# Fitting a helical minibinder to SarR

How do you cover a surface that is greasy and charged at once? The site on SarR, a bacterial helix-turn-helix transcriptional regulator, presents the rings of Pro62, Tyr63 and Tyr64 amid lysines, arginines and glutamates. Burying rings is generally favorable, but burying a charge without a partner is costly.

All structures and binding effects here, however plausible, were computed rather than measured.

Target: MSKINDINDLVNATFQVKKFFRDTKKKFNLNYEEIYILNHILRSESNEISSKEIAKCSEFKPYYLTKALQKLKDLKLLSKKRSLQDERTVIVYVTDTQKANIQKLISELEEYIKN

Starting binder: GEIRERLERLAREAIERVGREMGLEEQFAAAKEELVEELAELFSMEDGDEEEKDEILERLEQILRENGIDNVDEALDRLFQELFDLISEAANQ

Backbone model:
């Protein structure tokens, strides 16, 4: 993994990041928040994750988090339910099939890192 | 236009439902038309324009506070969730 040690490294890294999200938005119609959530789900050992945990880790404002979760639900990549303990809290959950679909999608996105 | 009018109708429904759920029906009714305008504007916008969206989000917070809704974060979370649900339901009809 490359380190960013100076301004030149930072600018080049920033350009590659911007190119990645522009290209994957065109190809997959997914934005940063959506890809973040998919990757977070894939890295979790549990098939259930609270939206509160996602918000804390990502620091997404509520509007952007809710919008991203709804789009991913509409795409059938995850499901939502309300917490039994706290009705305000949304629980994101995935079946084994959905998690496999997320893994496949993340693998396709990673090809755009390699160029 | 027709899309904007649909968003306004769904926003009115979301506001009424959330007001009932939170036990703040009078406060949400008082805020309703201002909330409808800002929510319809926000939900009609495409990806991007985050600076403009953040300004709308700040206005939504102010509208809620000015109308006596103290738990602004909970109110907005419920409004966004309800409105996205209603939009998703309408698209599948």
């Amino acid at each position: 993994m490359s380190k960013i040690n100076d301004i030149n490294d930072l600018v080049n890294a920033t350009f590659q990041v911007k190119k990645f999200f522009r290209d994957t938005k065109k190809k997959f119609n997914l934005n940063y928040e959506e890809i973040y959530i998919l990757n977070h789900i894939l890295r979790s050992e549990s098939n259930e994750i609270s939206s509160k945990e996602i918000a804390k880790c990502s620091e997404f404002k509520p509007y952007y988090l809710t919008k991203a979760l709804q789009k991913l639900k509409d795409l059938k990549l995850l499901s939502k339910k309300r917490s039994l303990q706290d009705e305000r809290t949304v629980i994101v959950y995935v079946t084994d099939t959905q998690k496999a679909n997320i893994q496949k999608l993340i693998s396709e996105l990673e090809e755009y890192i390699k160029n | 236009g027709e899309i904007r009018e649909r968003l306004e109708r769904l926003a009115r429904e979301a506001i009424e439902r959330v007001g009932r759920e939170m036990g703040l029906e009078e406060q949400f009714a008082a805020a309703k038309e201002e909330l409808v305008e800002e929510l319809a504007e926000l939900f009609s916008m495409e990806d991007g324009d985050e600076e403009e969206k953040d300004e709308i989000l700040e206005r939504l917070e102010q509208i809620l506070r000015e109308n006596g809704i103290d738990n602004v974060d909970e109110a907005l979370d419920r409004l966004f969730q309800e409105l996205f649900d209603l939009i998703s339901e309408a698209a599948n009809q």

This 93-residue binder rested Leu42, Phe43 and Leu57 against SarR's Tyr63, while Phe80 and Phe84, on its fourth helix, covered both that ring and SarR's Thr66. In each round, a script made substitutions in the binder, and the variant faced the incumbent, the best design so far.

## Round 1: aspartate in place of Glu74, tryptophan in place of Gln81, tyrosine in place of Phe84

Predicted binding by this variant trailed that of the starting design. On helix 4, Glu74 had paired with SarR's Arg88, Gln81 had touched its Thr66, and Phe84 had spanned its Tyr63, Thr66, Lys67 and Gln70. The variant could not be placed reliably, leaving the cause unresolved.

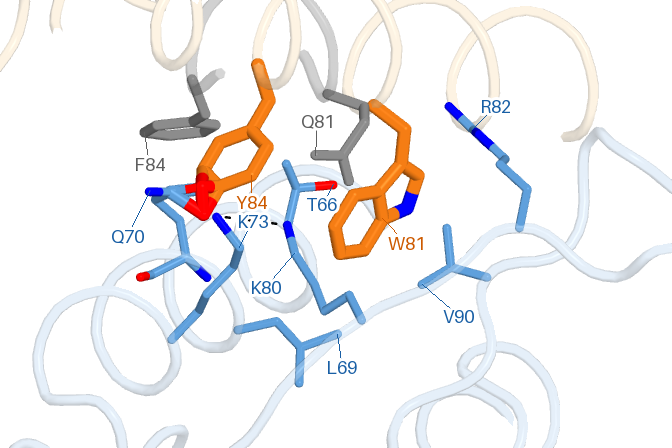
Tyrosine in place of Phe84 and tryptophan in place of Gln81 near SarR's Thr66, Gln70 and Lys80, with old side chains gray, new ones orange and target residues blue. These views use one predicted model apiece and draw its polar contacts as dashes; a bond that most other predictions lack is treated as absent in the text.

## Round 2: serine in place of Phe80, histidine in place of Asp85, threonine in place of Ser88

The model suggested that these substitutions lowered affinity. Asp85 had only grazed the target, and Ser88 had hydrogen-bonded to its Asp74. No trustworthy pose emerged, though serine could hardly cover SarR's Tyr63 and Thr66 as Phe80 had.

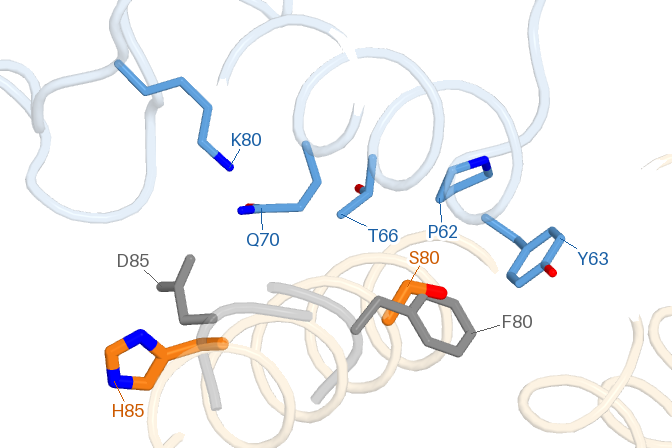
Serine in place of Phe80 and histidine in place of Asp85, with SarR's Tyr63, Thr66 and Gln70.

## Round 3: arginine in place of Glu50, glutamine in place of Leu57, tyrosine in place of Asp73

Once these substitutions were made, the binder was expected to grip more tightly, and it became the incumbent. On helix 3, Glu50 had sat near SarR's like-charged Glu33; arginine formed a salt bridge there and a backbone hydrogen bond with SarR's Tyr64. Gln57 kept leucine's contact with the target's Tyr63 and hydrogen-bonded to its backbone. Tyr73 reached SarR's Pro62, where aspartate had held nothing. Together these apparently outweighed polar contacts lost elsewhere, including Glu74's salt bridge.

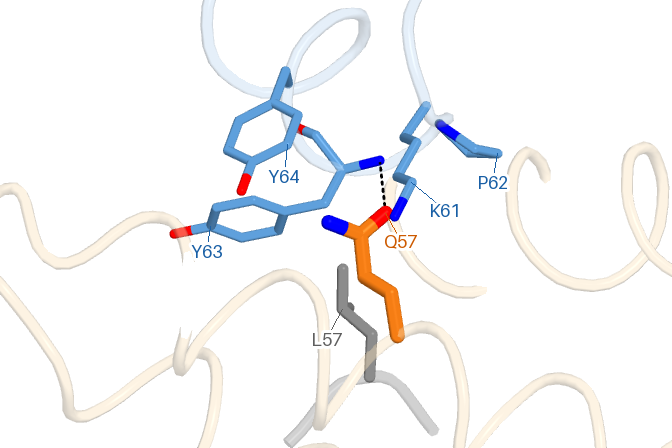
Glutamine in place of Leu57 beside SarR's Lys61 and Tyr63.

## Round 4: leucine in place of Arg50, methionine in place of Gln57, tryptophan in place of Phe80

According to the structural model, this set greatly decreased binding. The pose was uncertain, but leucine cannot pair with SarR's Glu33, and methionine lacks the amide that suited the backbone of its Tyr63. Tryptophan also added bulk where Phe80 had met the target's Pro62, Tyr63 and Thr66.

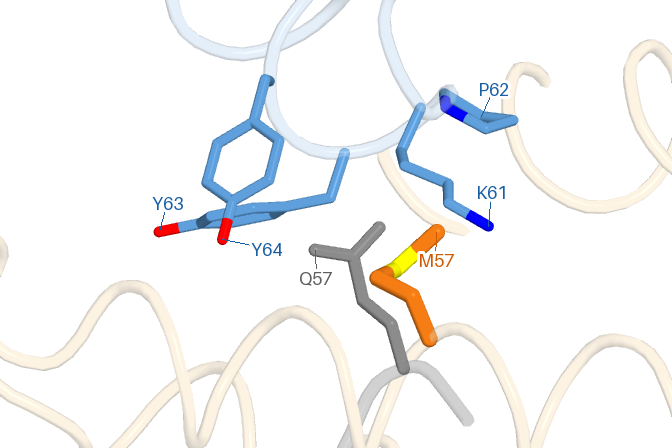
Methionine in place of Gln57, with SarR's Lys61 and Tyr63.

## Round 5: isoleucine in place of Lys53, serine in place of Asp77, glutamate in place of Gln81

Predicted binding by this variant far surpassed that of the incumbent, which it replaced. Lys53 had touched SarR's Tyr64; isoleucine nestled against both that ring and the neighboring Tyr63. Glu81 turned a hydrogen bond with the target's Lys80 into a salt bridge, while position 77 remained marginal. The binder's Tyr73 gained a hydrogen bond to the backbone of SarR's Phe60, and Glu74 recovered its salt bridge. Better burial and charge pairing probably both contributed.

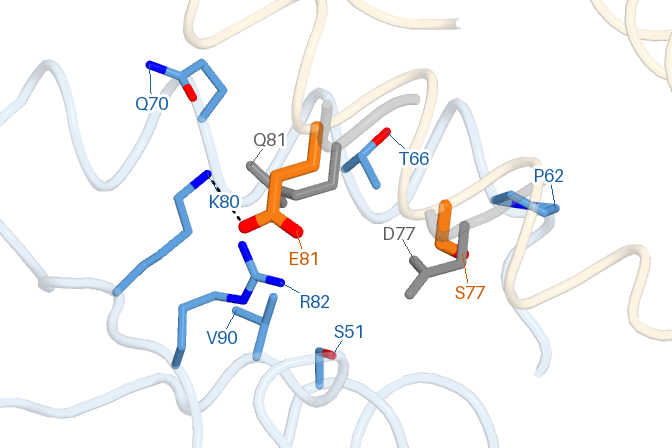
Glutamate in place of Gln81 and serine in place of Asp77 near SarR's Thr66, Lys80 and Val90.

## Round 6: tryptophan in place of Tyr73, methionine in place of Arg78, isoleucine in place of Phe80

The model suggested that these substitutions left affinity lower. Trp73 still touched SarR's Ala55 and Pro62 but lost the hydrogen bond to its Phe60, and the binder's Asp54 lost a salt bridge to SarR's Lys61. Ile80 kept phenylalanine's neighbors. Met78 removed a charge near the target's Arg82 and met its Arg88, seemingly too little compensation.

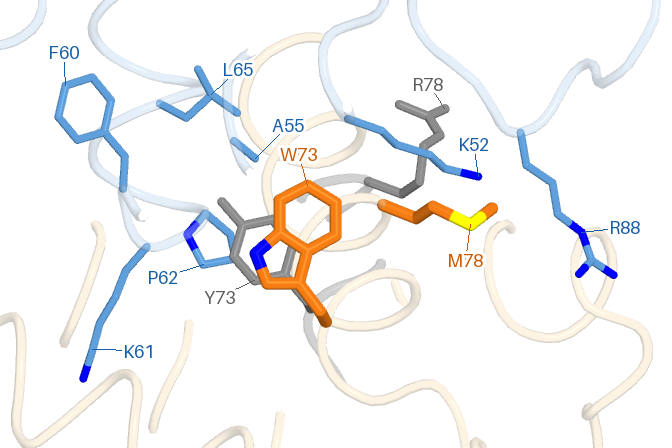
Tryptophan in place of Tyr73 and methionine in place of Arg78, with SarR's Phe60, Pro62 and Arg88.

## Round 7: isoleucine in place of Asp54, aspartate in place of Glu58, phenylalanine in place of Tyr73

With these substitutions, the binder was expected to grip far more loosely. Asp54 had paired with SarR's Lys61 and hydrogen-bonded to its Tyr64; isoleucine did neither. Phe73 still lay against the target's Ala55 and Pro62 but had no hydroxyl for its Phe60 backbone. Position 58 made no lasting contact either way, so the lost polar bonds were the likelier cause.

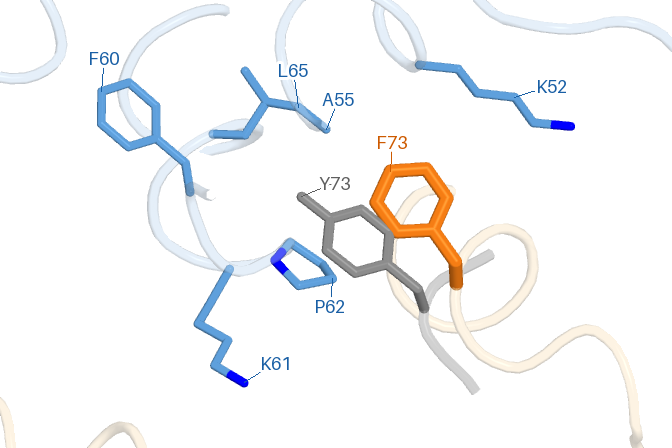
Phenylalanine in place of Tyr73 among SarR's Ala55, Phe60 and Pro62.

## Round 8: aspartate in place of Glu21, lysine in place of Gln57, arginine in place of Ser77

According to the structural model, this set sharply decreased binding. Glu21, on helix 1, had paired with SarR's Arg82, and Ser77 had skimmed its Pro62 and Thr66. Without a dependable pose we can only speculate, but Lys57 would trade a hydrogen-bonding amide for a positive charge near the target's Lys61.

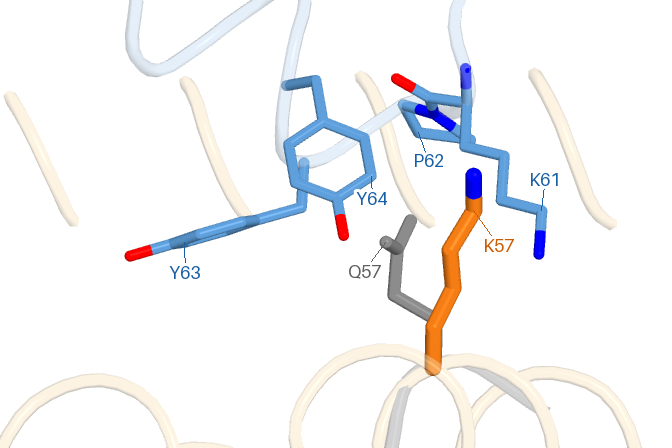
Lysine in place of Gln57 near SarR's Lys61 and Tyr63, with the variant laid onto the earlier design's pose.

## Round 9: alanine in place of Glu21, alanine in place of Arg50, tryptophan in place of Asp85

Predicted binding by this variant fell far behind the incumbent's. Ala50 retained the backbone hydrogen bond with SarR's Tyr64, but neither the packing against it nor the salt bridge to its Glu33. Ala21 no longer reached the target's Arg82 or Arg88, and Trp85 found no partner. Glu74's salt bridge also vanished, so several losses probably added up.

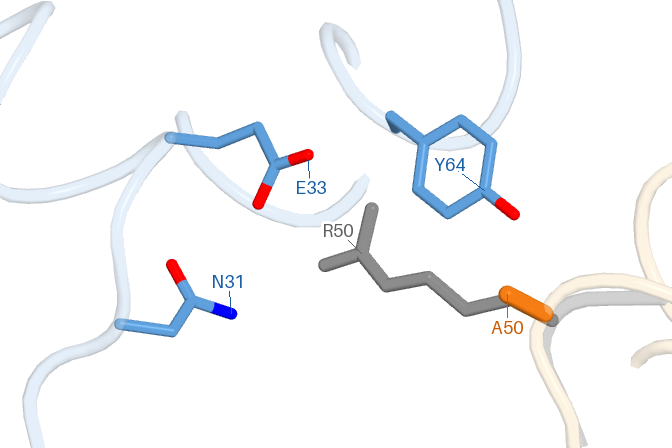
Alanine in place of Arg50, with SarR's Glu33 and Tyr64.

## Round 10: leucine in place of Glu21, leucine in place of Arg78

The model suggested that this pair raised affinity, and the variant became the incumbent. Leu21 gave up the salt bridge to SarR's Arg82 and lay against its Glu87 and Arg88. Leu78 removed a positive charge near that same Arg82 and also leaned on the target's Arg88. Charged side chains have hydrocarbon stems, which these leucines plausibly sheltered.

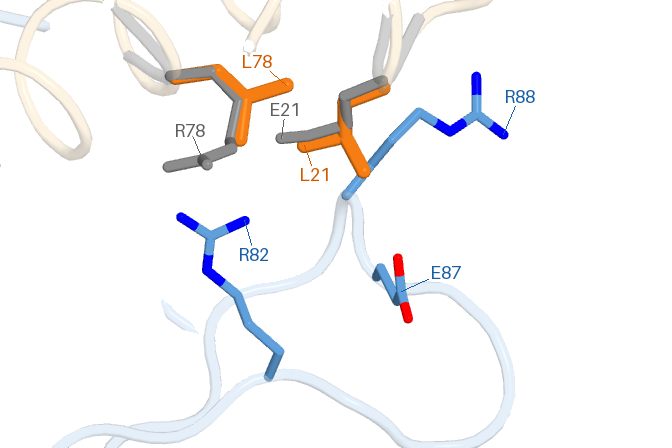
Leucine in place of both Glu21 and Arg78, around SarR's Arg82, Glu87 and Arg88.

## Round 11: valine in place of Ala40, alanine in place of Gln62, tyrosine in place of Phe80

Once these substitutions were made, the expected grip was about as tight as before, and the incumbent stayed. Binder positions 40 and 62 never steadily touched the target. Tyr80 covered SarR's Pro62, Tyr63 and Thr66 as phenylalanine had, its hydroxyl finding no partner there.

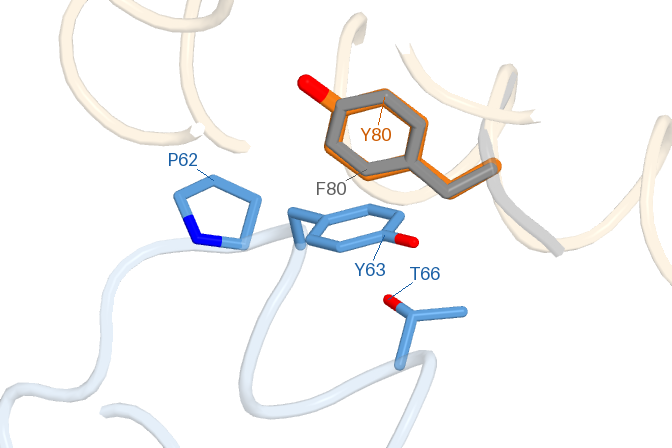
Tyrosine in place of Phe80 against SarR's Pro62, Tyr63 and Thr66.

## Round 12: lysine in place of Leu21, arginine in place of Glu74, valine in place of Leu76

According to the structural model, this set greatly decreased binding. Lys21 left SarR's Arg88 and sat near its Arg82. Arg74 exchanged a salt bridge for like-charge encounters with the target's Lys52 and Arg88. Val76 still touched SarR's Pro62, making repulsion the more natural explanation.

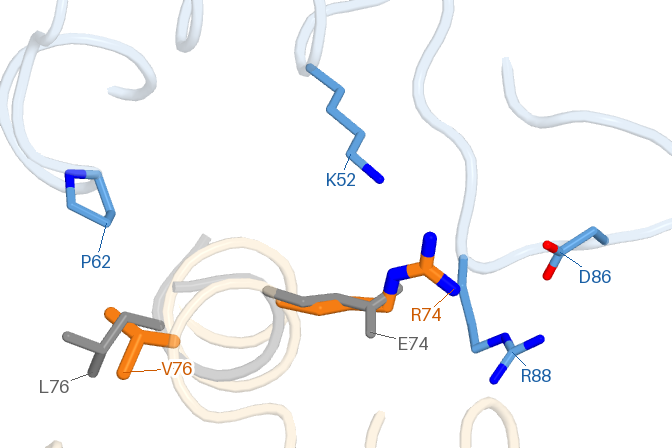
Arginine in place of Glu74 and valine in place of Leu76, with SarR's Lys52, Pro62 and Arg88.

## Round 13: alanine in place of Glu2, alanine in place of Glu66, tyrosine in place of Phe80

Predicted binding by this variant resembled that of the incumbent, which was retained. Neither the glutamates nor the alanines engaged SarR, and Tyr80 again kept phenylalanine's contacts, suggesting room for a hydroxyl but no reward for it.

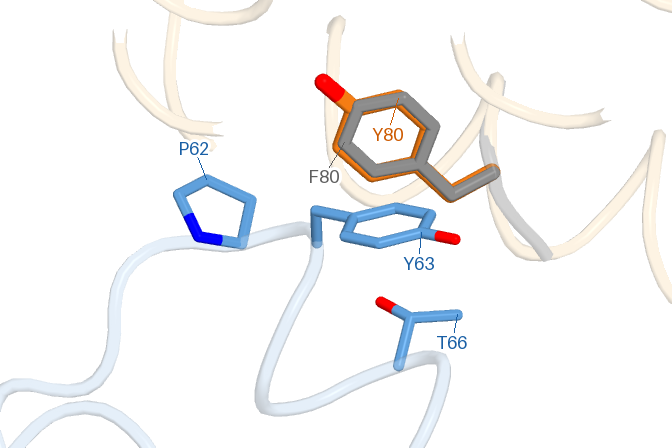
Tyrosine in place of Phe80 beside SarR's Pro62, Tyr63 and Thr66.

## Round 14: methionine in place of Arg50, methionine in place of Glu74, isoleucine in place of Leu78

The model suggested that these substitutions left affinity lower. Met50 kept only the backbone hydrogen bond with SarR's Tyr64, abandoning its Glu33. Met74 touched the target's Arg88 without pairing with its charge, and Ile78 rested there as leucine had. Nonpolar chains apparently could not replace the two salt bridges.

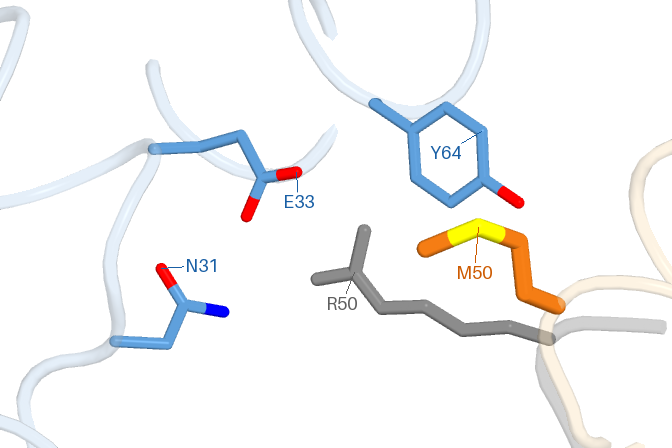
Methionine in place of Arg50, with SarR's Glu33 and Tyr64.

## Round 15: glycine in place of Asp54, tryptophan in place of Phe80

With this pair, the binder was expected to grip far more loosely. Glycine, a poor helix former, lost aspartate's hold on SarR's Lys61 and Tyr64. Trp80 kept phenylalanine's neighbors, yet the binder's Phe43 slipped off the target's Tyr63, and Arg50 and Gln57 lost their hydrogen bonds. Either substitution could have unsettled the fit.

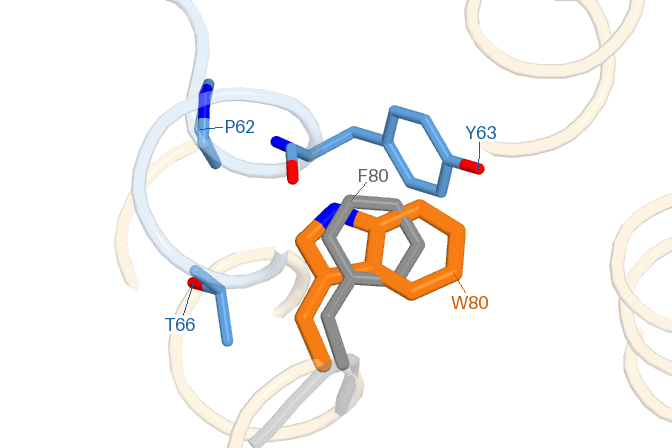
Tryptophan in place of Phe80 against SarR's Pro62, Tyr63 and Thr66.

## Round 16: aspartate in place of Met22, arginine in place of Leu42

According to the structural model, this pair sharply decreased binding. Arg42, on helix 2, kept leucine's contact with SarR's Tyr63 and even added a hydrogen bond. Asp22, like methionine, only brushed the target's Arg88, though Glu74's salt bridge to that arginine disappeared. The contacts did not fully explain so large a drop.

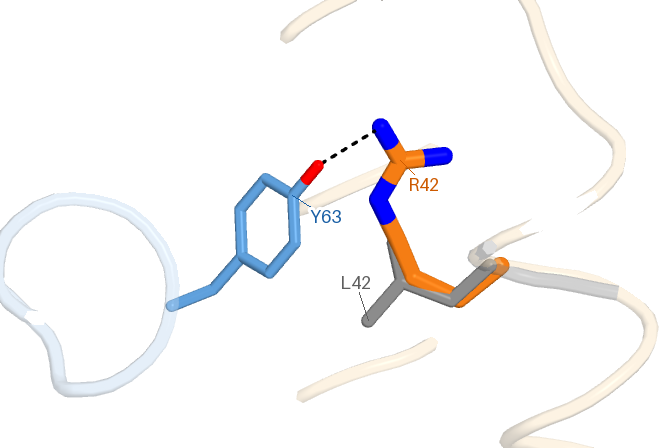
Arginine in place of Leu42 beside SarR's Tyr63.

## Round 17: tyrosine in place of Phe80, aspartate in place of Ser88

Predicted binding by this variant roughly matched that of the incumbent, which stayed. Tyr80 behaved as before. Where serine no longer held anything, Asp88 hydrogen-bonded to SarR's Gln70 and paired with its Lys73, but also approached its Asp74. Attraction and repulsion may have cancelled.

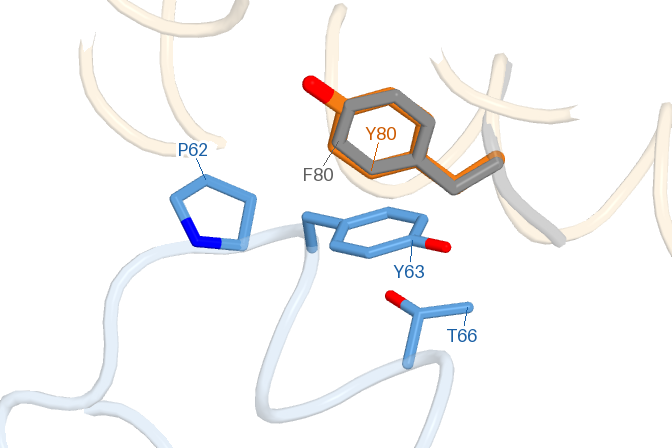
Tyrosine in place of Phe80, with SarR's Pro62, Tyr63 and Thr66.

## Round 18: serine in place of Leu42, lysine in place of Asp54

The model suggested that this pair left affinity far lower. Little Ser42 scarcely reached SarR's Tyr63, which leucine had covered. Lys54 lost aspartate's bonds to the target's Lys61 and Tyr64, and reversed the charge that had complemented that lysine. Both changes plausibly hurt.

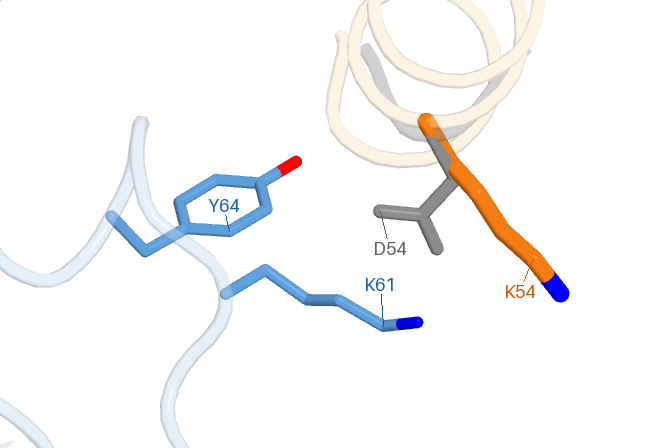
Lysine in place of Asp54, with SarR's Lys61 and Tyr64.

## Round 19: glutamate in place of Leu76, tyrosine in place of Phe84

Once these substitutions were made, the expected grip was about the same, and the incumbent remained. Glu76 touched SarR's Pro62 as leucine had. Tyr84 left the target's Tyr63 but kept its Thr66, Lys67 and Gln70, so both positions seemed to allow some latitude.

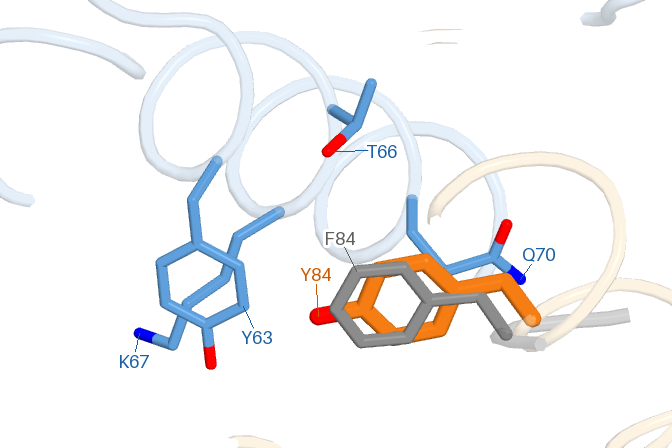
Tyrosine in place of Phe84 near SarR's Tyr63, Thr66, Lys67 and Gln70.

## What SarR asks of a binder

The best design came from round 10 and carried the substitutions of rounds 3, 5 and 10. It had a confidently modelled interface and far better predicted binding than the start.

Final binder: GEIRERLERLAREAIERVGRLMGLEEQFAAAKEELVEELAELFSMEDGDREEIDEIQERLEQILRENGIDNVYEALSLLFEELFDLISEAANQ

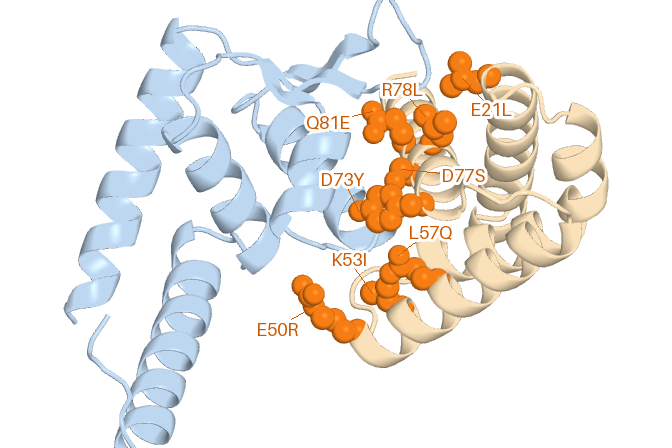
The whole final complex, with SarR pale blue, the binder pale orange and side chains that differ from the start as orange spheres.

The predictions favored a nonpolar collar around SarR's Tyr63, made of the binder's Leu42, Phe43, Ile53, Phe80 and Phe84. Tyrosine was tolerated at 80 and 84, whereas variants with serine, isoleucine or tryptophan at 80 fared worse.

Around that collar, they favored matched polar groups, here with the binder's residue first: Arg50 with Glu33, Asp54 with Lys61 and Tyr64, Gln57 with the Tyr63 backbone, Tyr73 with the Phe60 backbone, Glu74 with Arg88, and Glu81 with Lys80. Leucines at binder positions 21 and 78 suited the flank of SarR's Arg88.

They disfavored positive charge at binder positions 21, 54, 57 and 74, polar replacements for Leu42, and trading the bonds at 50, 54, 57, 73 or 74 for nonpolar contact. Since substitutions always came in groups, these individual preferences remain inferences.